Biochemist: A tryptophan stands out at this site on the target, a carboxymuconolactone decarboxylase-like domain-containing protein from Undibacterium. The binder is a 73-residue minibinder.

Target: MTLKLNFPGLAPAAYQALAGVNTVLDASSLGKSLIDLVFLRVSQINGCAFCVDKHAHDLLEHGDNFQRLNSLVCWREAPCFSEKERAALAWSEALTNIAGKHVDEALQHELPKHFTEKELVDLAFVIGLMNAWNRVAIACGKSFSVR

Starting binder: QSFIEAMLEDASEEELLNLIEYIQGRLAELLADGSEEARFMARVVAIFLAEAIRAYERERRRRRRRSGSSSSR

How do they meet?

Structural biologist: The binder's first helix lies against that tryptophan, W133, and the target's F50 and Y15. Its second and third helices cover the target's helical stretch from P12 to T23. All structures and effects here are model predictions, untested by experiment.

Biochemist: What do M7L, S12P, E15Y and F48Q do together in the first round?

Structural biologist: They give a better predicted binder, which becomes the current lead. L7 keeps methionine's contacts with the target's Y15, F50 and W133, though not F7. P12 reaches the target's N6, and the binder's Y15 trades a hydrogen bond to N6 for broader packing over N6, G9 and L10. Q48 hydrogen-bonds to target Q16, where phenylalanine only packed. No single substitution can take the credit.

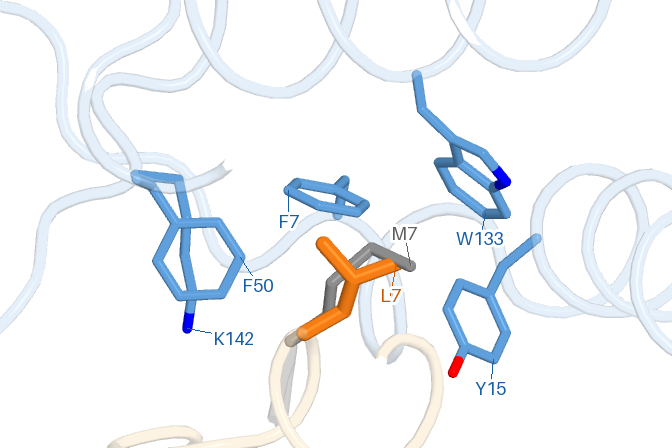
M7L beside target F7, Y15, F50, W133 and K142, with the old side chain gray, the new one orange and target residues blue. The close-ups each come from a single predicted structure, whose polar contacts are dashed; the text counts only contacts that most of the models share.

Biochemist: And I4P, in the first helix?

Structural biologist: It is predicted to strengthen binding and is kept. Proline retains the backbone hydrogen bond to target Y15 and the packing on A19 and N22. It leaves W133, but the binder's F3 and L7 regain target F50 and F7, respectively. Proline is well tolerated at a helix's start and may help seat this one.

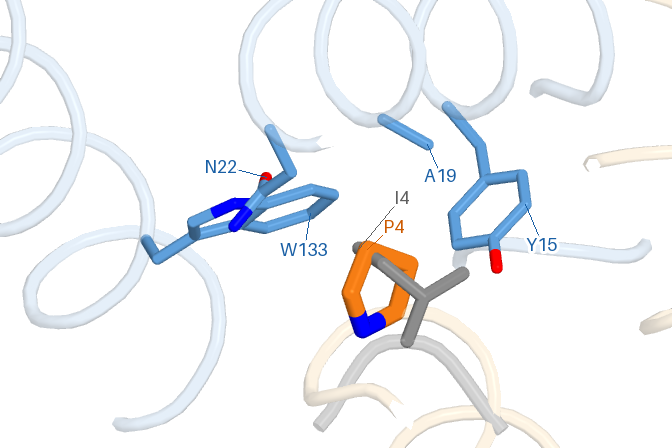
I4P with target Y15, A19, N22 and W133.

Biochemist: What about F3L with L7F?

Structural biologist: Predicted binding is essentially unchanged, so the current lead stays. L3 gives up the target's C51 and K54, while the new phenylalanine leaves target Y15 and picks up C51, A137 and K142. Moving the ring may balance losses against gains.

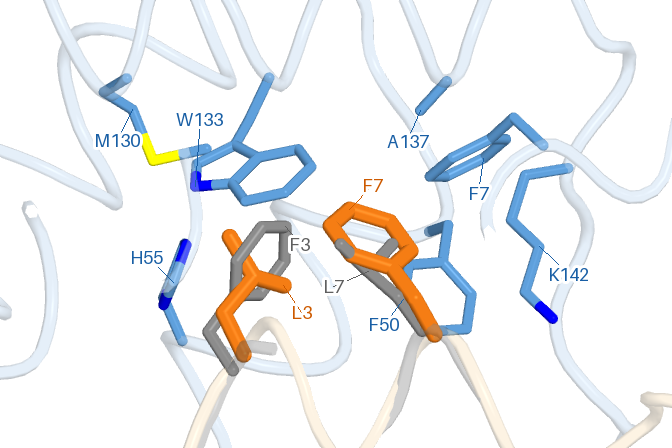
F3L and L7F among target F7, F50, H55, M130, W133, A137 and K142.

Biochemist: How does L19S fare, in the second helix?

Structural biologist: It is a far poorer predicted binder and is dropped. Leucine rests against the target's P12 and Y15, whereas serine offers only a hydrogen bond to the backbone of P8. That seems a poor exchange for covering nonpolar rings.

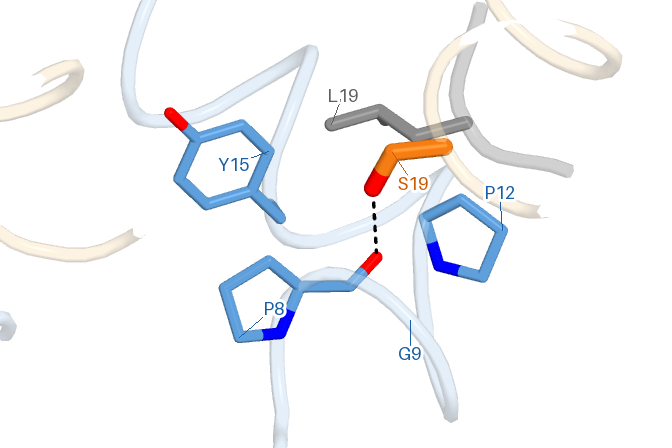
L19S near target P8, G9, P12 and Y15.

Biochemist: What happens with P4L?

Structural biologist: The predicted effect is negative, and proline stays. Leucine makes the same contacts, but the binder's F3 loses target F50 and K54, and its P12 loses N6. With isoleucine also behind proline, backbone shape probably matters more here than bulk.

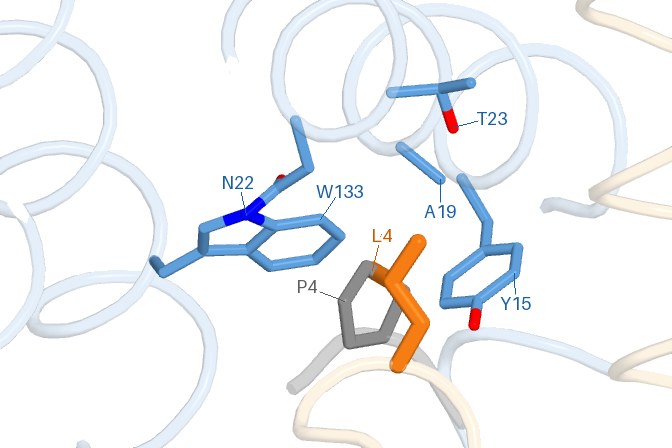
P4L with target Y15, A19, N22, T23 and W133.

Biochemist: And Q48D, in the third helix?

Structural biologist: The predicted effect is neutral, so Q48 remains. Aspartate hydrogen-bonds to target Q16 and T23, but loses glutamine's bond to the Q16 backbone and its packing on Q16 and A19. Either polar arrangement appears to serve.

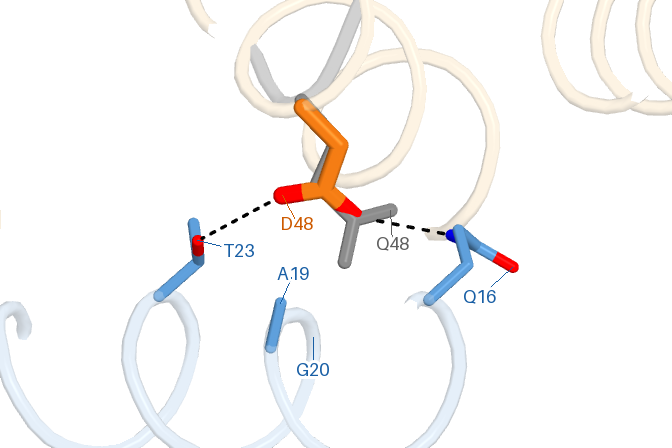
Q48D facing target Q16, A19, G20 and T23.

Biochemist: What does I23K do?

Structural biologist: That design is predicted to bind far more weakly and is discarded. Isoleucine only grazes target Q16, and with lysine the binder cannot be placed reliably, so there are no new contacts to read. A charge here might disturb the packing of the binder's own helices.

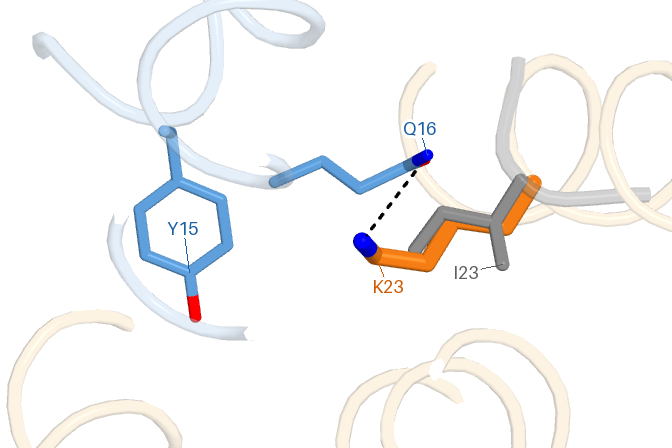
I23K near target Y15 and Q16.

Biochemist: And reversing a charge with E5K?

Structural biologist: It is predicted to weaken binding, so E5 stays. Both side chains merely brush target Y15. Elsewhere, the binder's L19 gains target P8, while Q1 loses its backbone hydrogen bond to K54 and Q48 leaves A19. The local contacts don't explain the result.

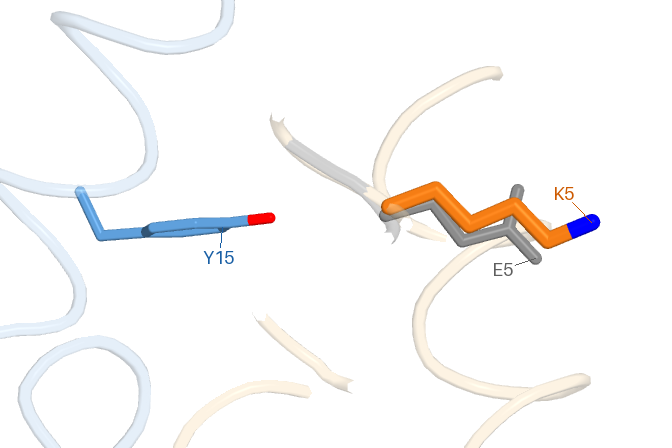
E5K beside target Y15.

Biochemist: What about Y15L on the binder?

Structural biologist: Predicted binding holds about level, and tyrosine is retained. Leucine still covers the target's N6 and G9 but misses L10, suggesting that neither the ring nor that extra reach is essential.

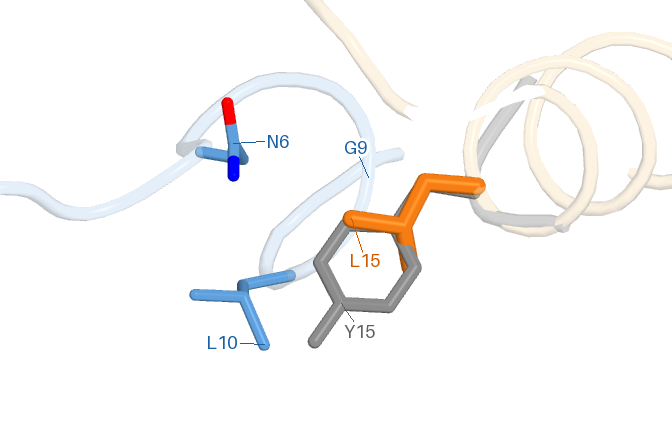
Binder Y15L with target N6, G9 and L10.

Biochemist: How about F3W?

Structural biologist: This is a poorer predicted binder, so F3 stays. Tryptophan meets the same target residues as phenylalanine: F50, C51, K54, H55, M130 and W133. Farther off, the binder's Q48 loses target A19. The larger ring may fit less comfortably, though the contacts alone don't show that.

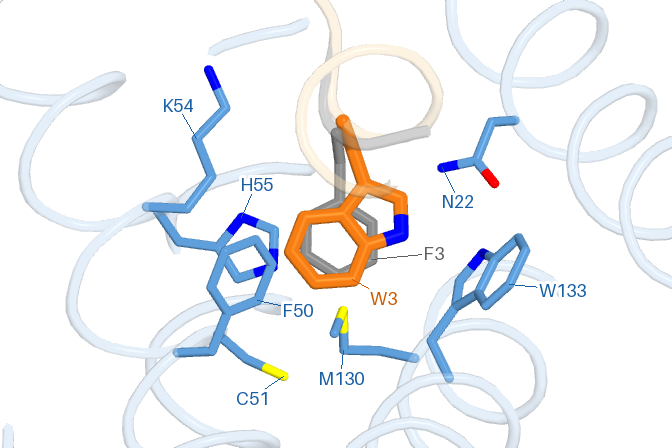
F3W among target N22, F50, C51, K54, H55, M130 and W133.

Biochemist: And I23L?

Structural biologist: The design is predicted to bind more tightly and becomes the current lead. Leucine sits against target Q16, which isoleucine hardly reaches. The binder's V45 also gains Q16 and L19 gains P8, although L7, P12 and Q48 lose target Y15, N6 and A19, respectively. Leucine stays nonpolar, unlike lysine, and its shape may suit the helix better than isoleucine's.

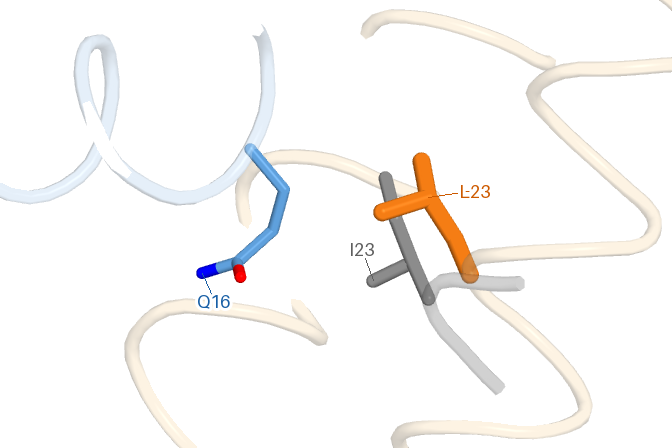
I23L beside target Q16.

Biochemist: What comes of combining F3W, E9Q, P12Q and Y22M?

Structural biologist: The predicted effect is strongly negative, and none is kept. No dependable binding arrangement emerges. The set alters the binder's F3 beside target W133, E9 with its backbone hydrogen bond to K142, P12 near N6, and Y22 over the target's P12, A13 and Q16. F3W is unfavorable alone in the earlier round, but the blame here cannot be divided.

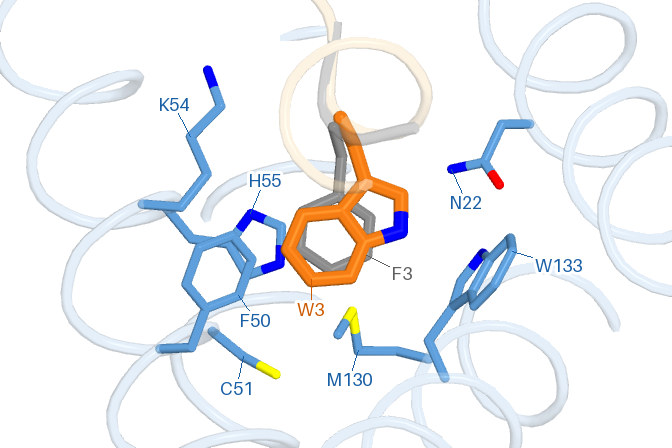
F3W, one substitution of this set, with target N22, F50, C51, K54, H55, M130 and W133.

Biochemist: What about A11V, in the loop after the first helix?

Structural biologist: Its predicted effect is positive, and it is carried forward. Alanine scarcely touches target N6. Valine packs against it, and the binder's neighboring P12 returns to N6 too. The added bulk probably fills a small gap.

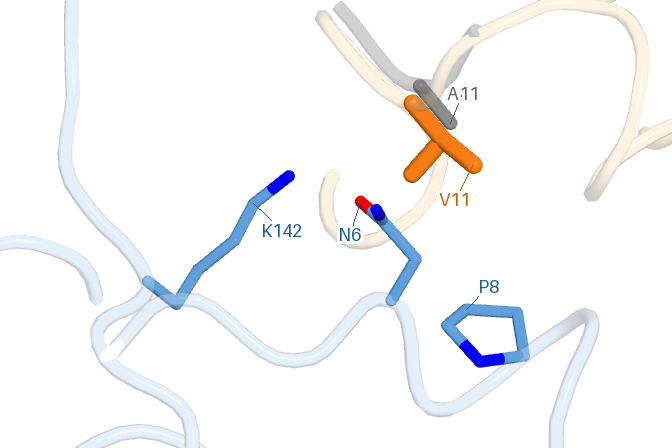
A11V near target N6, P8 and K142.

Biochemist: And D10G with M41Q?

Structural biologist: The pair is predicted to strengthen binding, and both join the current lead. D10 only skims target S145, as M41 does Q16, and neither replacement makes a lasting contact, so the interface doesn't explain the gain. Glycine might ease the loop's turn, or glutamine suit an exposed position, but the two are not separated.

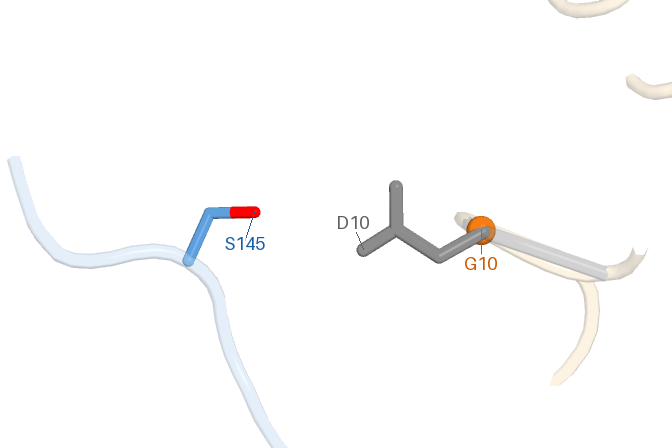
D10G with target S145.

Biochemist: How do F3Y and L19V fare together?

Structural biologist: They make a poorer predicted binder and are set aside. Y3 keeps phenylalanine's contacts except target K54. V19 holds the target's P8 but loses P12 and Y15, as serine does. The binder's N18 gains a hydrogen bond to the backbone of target G9, while V45 loses Q16. The shorter side chain at 19 is a plausible cause, but the added hydroxyl at 3 could also contribute.

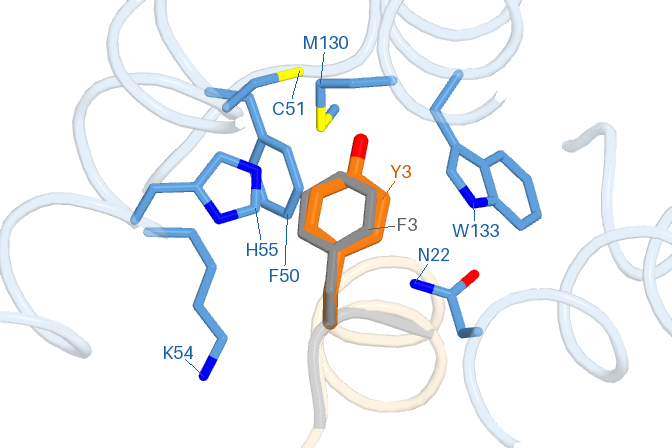
F3Y among target N22, F50, C51, K54, H55, M130 and W133.

Biochemist: And L8V with V44I?

Structural biologist: Predicted binding is much the same, so neither is adopted. V8 still lies against the target's P8 and Y15, I44 still meets T23, and the binder's L7 regains target Y15. These positions seem to tolerate modest changes in nonpolar size, at least together.

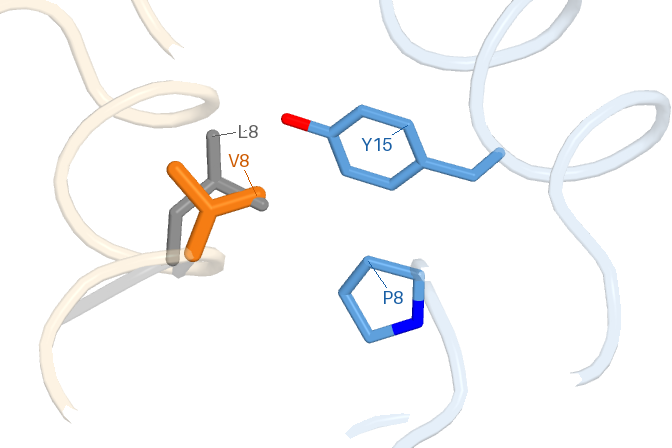
L8V beside target P8 and Y15.

Biochemist: Which design is best overall?

Structural biologist: The one carrying I4P, M7L, D10G, A11V, S12P, E15Y, I23L, M41Q and F48Q. It is a far better predicted binder than the start, with a confidently modelled interface.

Final binder: QSFPEALLEGVPEEYLLNLIEYLQGRLAELLADGSEEARFQARVVAIQLAEAIRAYERERRRRRRRSGSSSSR

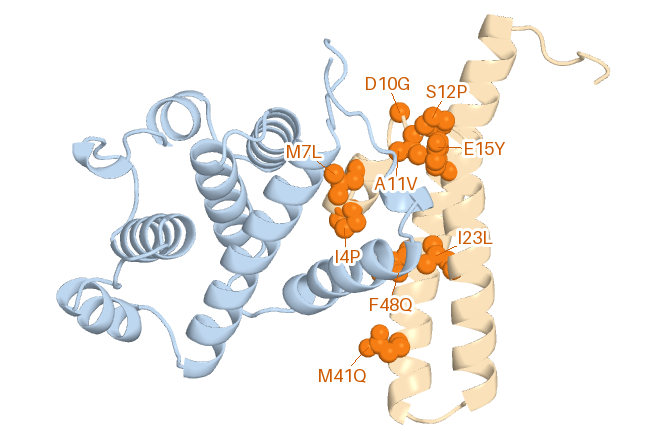
The final complex, with the target pale blue, the binder pale orange and side chains that differ from the start as orange spheres.

Biochemist: So what does this target want from a binder?

Structural biologist: The predictions favor nonpolar side chains at binder positions 3 and 7, here phenylalanine and leucine, against target F50 and W133, with proline at 4 near the helix's start. They favor leucine at 19 over the target's P8, P12 and Y15, leucine at 23 against Q16, and valine at 11 against N6.

Around that core, binder position 15 accepts tyrosine or leucine, 8 and 44 take aliphatic side chains, and 48 can use glutamine or aspartate to hydrogen-bond with target Q16. The binder's Y22 covers target P12, A13 and Q16, and backbone hydrogen bonds reach K54, Y15 and K142.

The predictions argue most strongly against serine at binder position 19 and lysine at 23, and also against tryptophan at 3, leucine at 4 and lysine at 5.